The target is a bacterial DUF3791 domain-containing protein, or possibly one domain of it: MNMNEQQQILFMQIRILRMASERFNLSLKETAQLFKKCDALKYIRECFGIFHVEGDEAVFDDIKDYLKIKGAAV

The starting binder is a nanobody, numbered sequentially rather than by an antibody scheme: QVQLVESGGGLVQAGGSLRLSCAASGRIPRTMTYGWYRQAPGKQRELVAAISAGGITNYGDFVKGRFTISRGNAKNTVYLQMNSLSVEDTAVYYCAAGLPASYGVGIRGPSDVDYWGQGTQVTVSS

A model of the two together, with the target as the first chain:
């Protein structure tokens, strides 16, 4: 994985975290704790090949489904 | 939220073949990984085969090239082609699905499975 791809993954992780904070009406700290509990940042990294061609709204929908499947009340 | 329904089990003579199917329905993430597990009486469920969203496959050591996992054209159907069956393959076969965060190849063990099917019996007679 090259440096540009590592940066793209990080930026996606940050964007999705911020979207989730807004959409779930949680603080960034609370959202980060939720993402850590469910390994959501790792999930974004592992699925970047699919996610980077979908746009942020589609990725967020997938992350919401992922969180629900892993037991989050979102 | 995701439902898995198996079919294709039954009675087959040793050396024969069966094709198992699993239909997934509900709201299915594109990243879903599927697998097949089996459980013989008195034994633990064991991984037979798994296939990631990207098509990467993984097989239990006992398979030794006899079984092939694949996804259907619509990607909501998963198949297990079982060839050269022996009495040791007699078990209930379960379709499994999950969203693992860690390893890229998908389902590692039964605790990583998010959804199970009801199971289909495969019986191999000598």
């Amino acid at each position: 994985m090259n440096m540009n791809e590592q940066q793209q993954i990080l930026f996606m992780q940050i964007r999705i975290l911020r979207m989730a904070s807004e959409r779930f009406n949680l603080s960034l700290k609370e959202t980060a704790q939720l993402f850590k509990k469910c390994d959501a940042l790792k999930y974004i990294r592992e699925c970047f090949g699919i996610f980077h061609v979908e746009g942020d709204e589609a990725v967020f929908d997938d992350i919401k489904d992922y969180l629900k499947i892993k037991g989050a009340a979102v | 939220q995701v439902q898995l329904v198996e079919s294709g089990g039954g009675l087959v003579q040793a050396g024969g073949s069966l094709r198992l199917s699993c239909a997934a329905s509900g709201r299915i993430p594109r990243t879903m990984t599927y697998g097949w597990y089996r459980q013989a009486p008195g034994k633990q469920r064991e991984l037979v085969a798994a296939i990631s969203a990207g098509g990467i496959t993984n097989y239990g050591d006992f398979v030794k090239g006899r079984f092939t996992i694949s996804r259907g054209n619509a990607k909501n159907t998963v198949y297990l082609q079982m060839n050269s069956l022996s009495v040791e393959d007699t078990a209930v076969y379960y379709c499994a699905a999950g969203l693992p965060a860690s390893y890229g190849v998908g389902i590692r063990g039964p605790s990583d499975v998010d959804y199970w099917g009801q199971g289909t019996q495969v019986t191999v007679s000598s």

The site is mostly helical, mixing the target's hydrophobic Y43, C47, I50, F51, Y66 and I69 with charged residues such as K42, E46, E54, D62, D65 and K70. The nanobody meets it through its CDR1 and CDR3 loops. All structures and outcomes here come from computation, not measurement. Each variant is built on the best design so far, the incumbent, and compared with it.

Problem: What does T31V + A101Y, spanning CDR1 and CDR3, do to the starting design?

Solution: Predicted binding is reduced. T31 hydrogen-bonds to target Y43 and rests against Y43, C47 and F51, while the binder's A101 only grazes the surface. Valine lacks threonine's hydroxyl and tyrosine adds considerable bulk, but the variant has no reliable pose to show whether either matters.

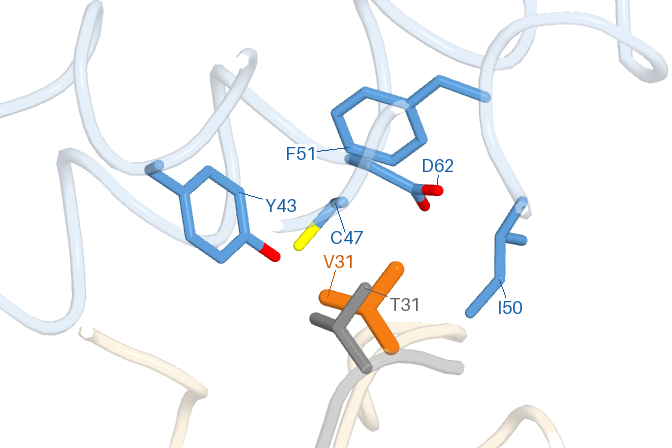
T31V beside target Y43, C47 and F51, with the old side chain gray, the new one orange and target residues blue. The close-ups each come from a single predicted structure, whose polar contacts are dashed; only those that persist from model to model count as bonds in the text.

Problem: How does the CDR3 pair L99K + G104A fare?

Solution: It is a poorer predicted binder. L99 lies against target Y66 and I69 and makes a backbone hydrogen bond to K70; the binder's G104 just brushes target E46. The new complex is uncertain, though putting a charge on a hydrophobic patch is a plausible cost.

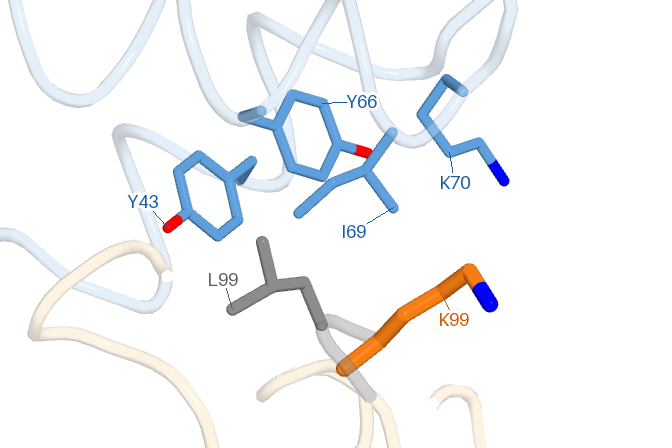
L99K with target Y66, I69 and K70.

Problem: What about G104R + Y115H, also in CDR3?

Solution: Predicted binding falls. Y115 ordinarily leans on target I69, which a smaller, more polar histidine may cover less well. Arginine at 104 might seem suited to target E46, but the variant cannot be placed confidently enough to support that pairing.

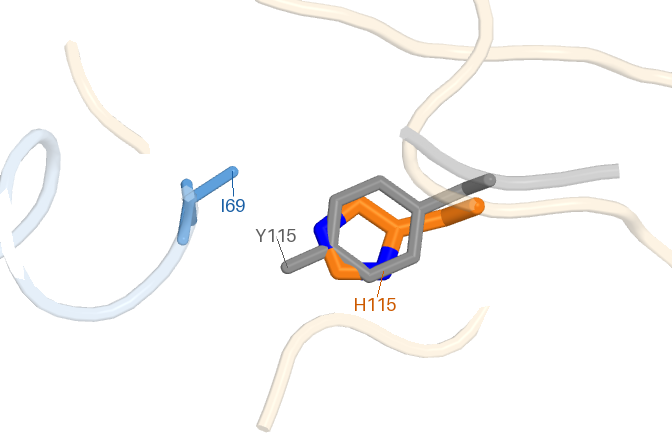
Y115H next to target I69.

Problem: What happens with R27I + S102I, one isoleucine each in CDR1 and CDR3?

Solution: The result is a poorer predicted binder. R27 forms a salt bridge with target D65, which isoleucine cannot do, and S102 lightly touches target K42 and E46. Both mutations bring nonpolar groups to charged surroundings, although the resulting contacts are unresolved.

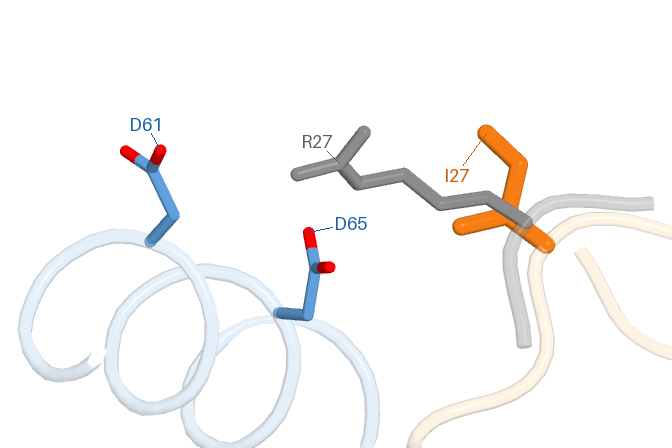
R27I near target D61 and D65.

Problem: How does L99T + G104Y in CDR3 compare?

Solution: Predicted binding is reduced, with no dependable pose. Threonine may be too short and polar to replace leucine against target Y66 and I69. Alternatively, the loop may resist trading a flexible glycine for a large ring near target E46.

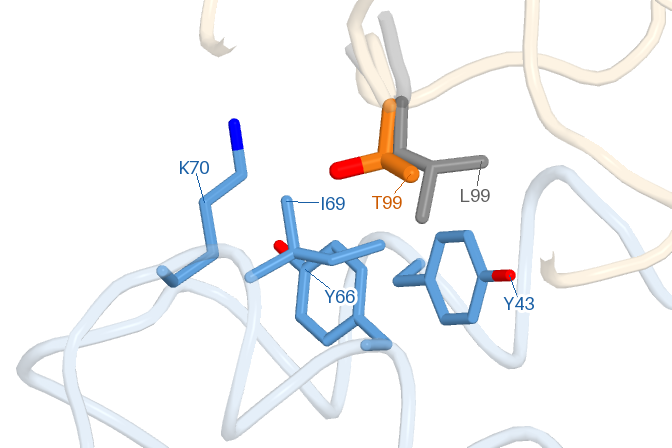
L99T with target Y43, Y66, I69 and K70.

Problem: What follows from rearranging CDR3's charges with D114K + Y115D?

Solution: This variant is a poorer predicted binder. Both original residues contact target I69, and D114 also forms a salt bridge with target K70. Lysine could repel K70, and aspartate offers I69 little nonpolar surface, but the modelled arrangement is too uncertain to confirm either.

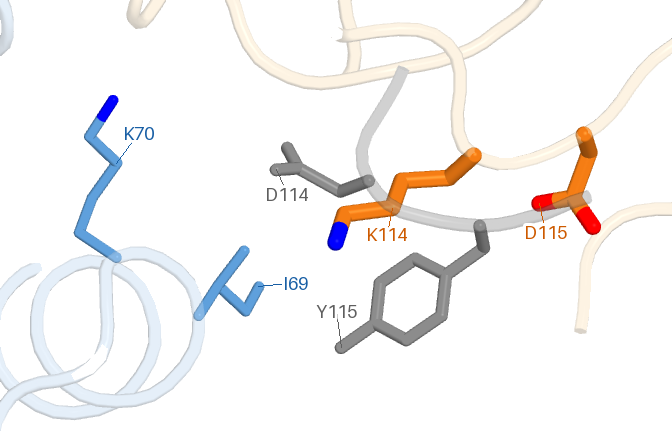
D114K + Y115D beside target I69 and K70.

Problem: What is the effect of I28L + G104K, in CDR1 and CDR3?

Solution: Predicted binding is greatly improved, and this becomes the incumbent. I28 has no stable target contact, whereas L28 grazes target D65 and I69. Next door, P29 gains packing on target D62 and D65, and R30 gains a backbone hydrogen bond to D62. K104 holds no steady contact, and target K70 loses its hydrogen bond and salt bridge with CDR3. A better-seated CDR1 may explain the gain, though this pair alone cannot assign credit.

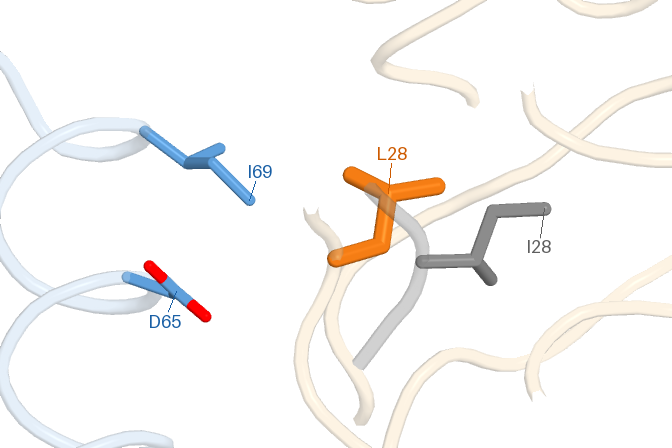
I28L with target D65 and I69.

Problem: Where does R27H + D114L, in CDR1 and CDR3, leave the design?

Solution: It is a far poorer predicted binder, with no trustworthy pose. In the incumbent, R27 forms salt bridges with target D61 and D65, while D114 simply rests on target I69. Histidine is shorter than arginine and mostly neutral, so losing those bridges is a reasonable suspicion.

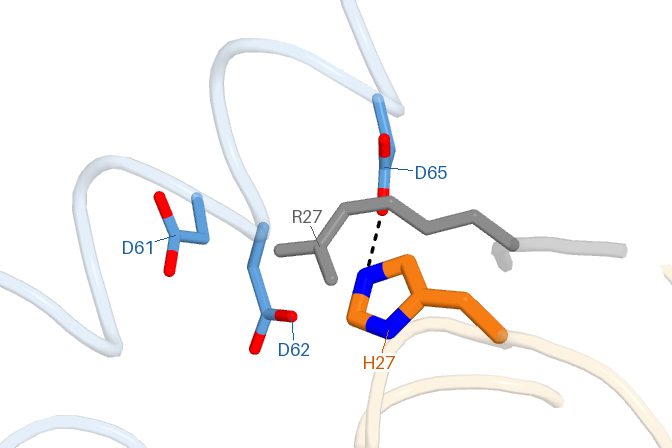
R27H near target D61, D62 and D65.

Problem: What does the CDR3 mutation S102D do alone?

Solution: It reduces predicted binding. S102 now sits against target E46, so aspartate puts two negative charges close together, probably at a cost. The binder's L99 also loses its packing on target K70.

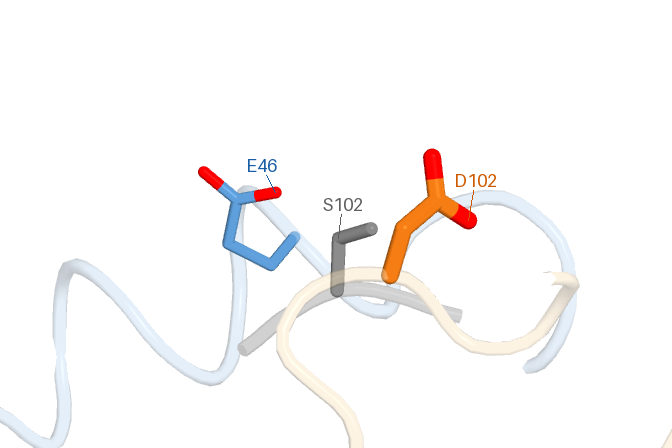
S102D beside target E46.

Problem: How about S102Q + Y103K in the same loop?

Solution: Predicted binding is reduced. Q102 keeps contact with target E46 and adds packing and a hydrogen bond with target K42. However, Y103 has a backbone hydrogen bond to target E46 and lies against C47, G49 and I50, whereas K103 merely skims E46. The binder's P29 also loses target D62. Together, these losses seem to outweigh the new bond.

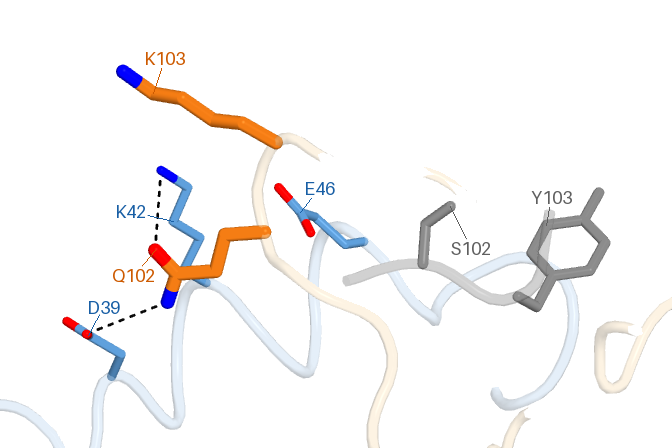
S102Q + Y103K near target D39, K42 and E46, with the old binder laid onto the new pose.

Problem: What comes of the CDR1 pair T31L + M32I?

Solution: Predicted binding drops sharply. Leucine removes the hydroxyl of T31, the residue hydrogen-bonded to target Y43, and branched isoleucine replaces a flexible methionine lying on target I69. Either could spoil a close fit, but no convincing pose emerges.

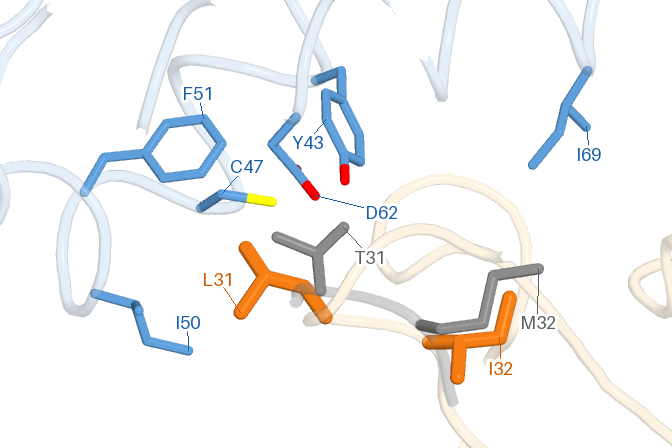
T31L + M32I with target Y43, C47, F51 and I69.

Problem: How does T31R + G54T, in CDR1 and CDR2, perform?

Solution: It is a much poorer predicted binder. R31 reaches target I50 and forms a salt bridge with D62, but gives up threonine's contacts with Y43, C47 and F51. Binder position 54 loses its faint touch on target I50. Elsewhere, R27 and P29 shed some packing, while CDR3 gains contact with target K42 and swaps packing on K70 for polar bonds. The new interactions apparently do not make up for the old CDR1 fit.

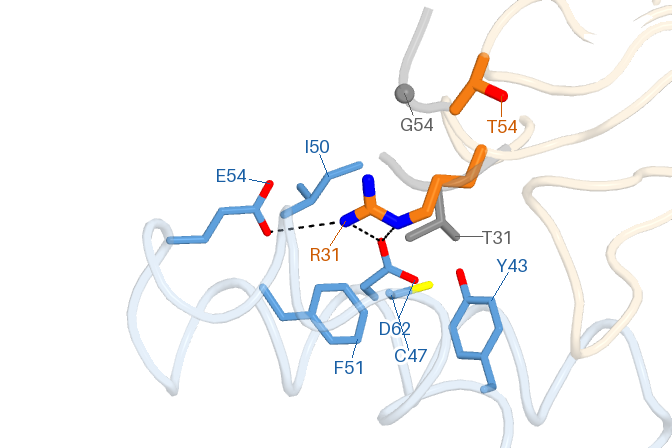
T31R + G54T with target Y43, I50, F51 and D62.

Problem: What happens when CDR1 and CDR3 change together in R30M + S102D?

Solution: The variant is a better predicted binder and becomes the incumbent. M30 gives up arginine's salt bridge with target E54, keeps the backbone hydrogen bond to D62, and spreads across target I50, F51, E54, A58 and D62. D102 again sits near the like charge of target E46, and the binder's P29 and L99 lose packing on target D62 and K70, respectively. Since S102D alone reduces predicted binding on the same parent, the credit goes to R30M, probably for covering hydrophobic surface.

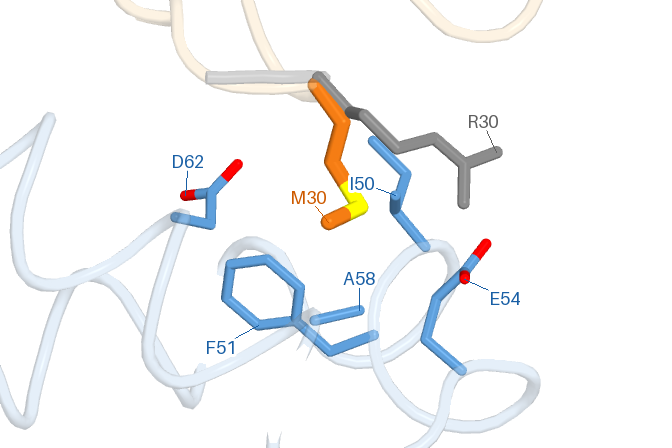
R30M among target I50, F51, E54, A58 and D62.

Problem: What does M30K + Y103I do in those two loops?

Solution: Predicted binding is greatly reduced. K30 retains the backbone bond to target D62 but none of methionine's packing. Y103 by now only brushes target E46, and I103 makes no lasting contact. Although L99 regains target K70, the uncovered patch at position 30 may dominate; the two mutations are not tested separately.

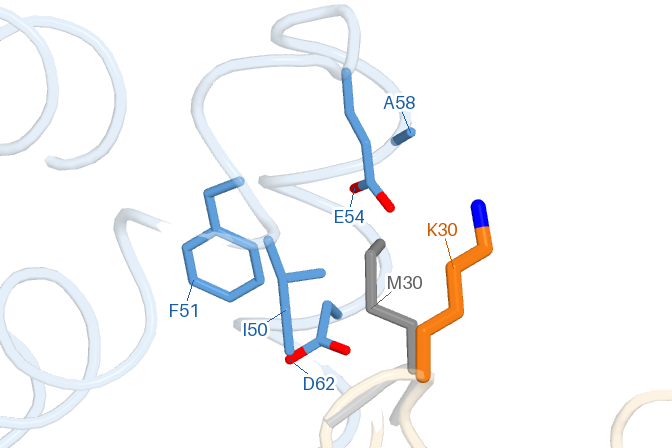
M30K among target I50, F51, E54, A58 and D62.

Problem: What is the result of K104G, which restores CDR3's original glycine?

Solution: Predicted binding is improved, giving a new incumbent. Neither residue steadily contacts the target, so the contacts do not explain why. The reversal does suggest that I28L drives the earlier gain from I28L + G104K, although the background has since changed.

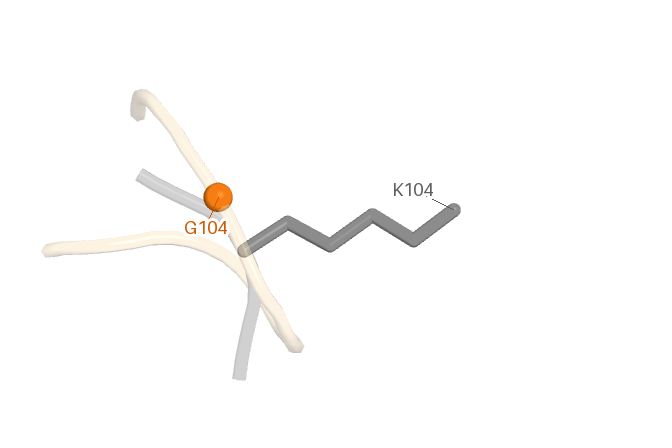
K104G, with no target residue close enough to be drawn.

Problem: How does the nearby D102G fare?

Solution: It is a poorer predicted binder. In this incumbent, D102 forms a salt bridge with target K42 while remaining close to E46. Glycine loses the bridge and scarcely reaches E46. Aspartate's value may therefore depend on having a positive partner, though glycine could also loosen the loop.

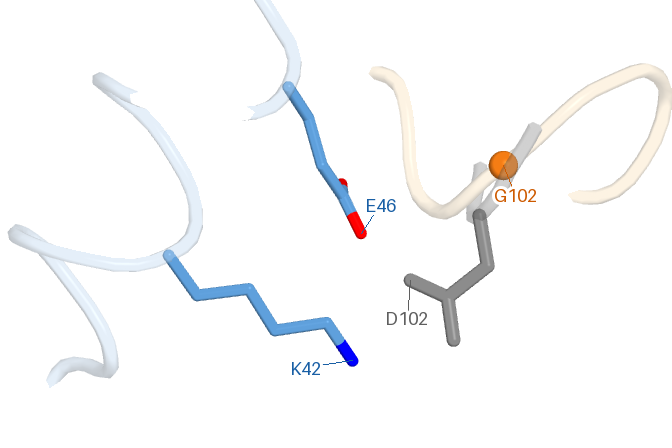
D102G beside target K42 and E46.

Problem: What do two CDR3 tryptophans, Y103W + D114W, bring?

Solution: They make a far poorer predicted binder. W103 presses on target E46, which tyrosine only grazes, and W114 contacts target I69 as aspartate does. Meanwhile, the binder's L99 loses its hold on I69, so the added bulk may displace useful packing.

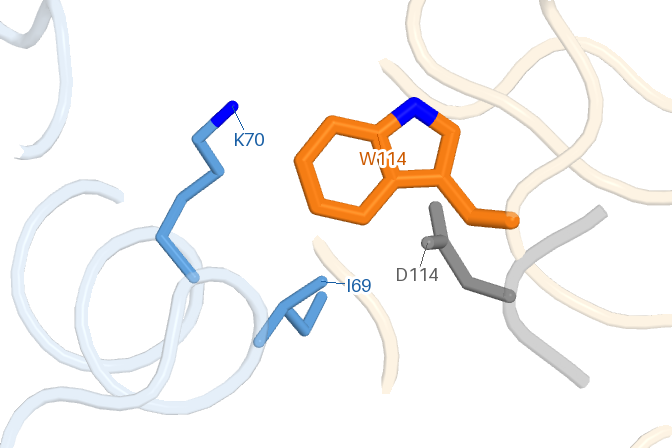
D114W next to target I69 and K70.

The best design overall carries I28L + R30M + S102D and is a far better predicted binder than the start, with a confidently modelled interface: QVQLVESGGGLVQAGGSLRLSCAASGRLPMTMTYGWYRQAPGKQRELVAAISAGGITNYGDFVKGRFTISRGNAKNTVYLQMNSLSVEDTAVYYCAAGLPADYGVGIRGPSDVDYWGQGTQVTVSS

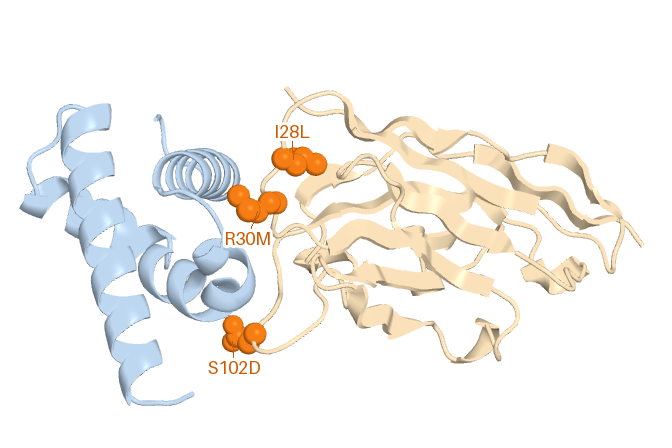
The whole final complex, with the target pale blue, the binder pale orange and side chains that differ from the start as orange spheres.

Against this target, the predictions favor a closely fitted CDR1. That means arginine at 27 to pair with target D65, leucine at 28 beside a proline resting on target D65 and I69, and a flexible hydrophobic methionine at 30 to cover target I50, F51 and A58. Position 31 appears to suit a small hydrogen-bonding threonine against target Y43, though its replacements all come paired with other mutations.

Target I69 gathers further support from binder M32, L99, D114 and Y115, with L99 also covering target Y66 and K70, while P100 rests on target Y43. Glycine is favored over lysine at 104. At 102, aspartate beats glycine when it reaches target K42, but loses to serine in an earlier background where that bridge is absent.

The predictions argue against variants that put positive charge at 30, 31 or 99, remove the arginine at 27, or crowd CDR3 with large rings. Although this site is rich in charged residues, they favor keeping its hydrophobic surface covered over adding salt bridges at the expense of that packing.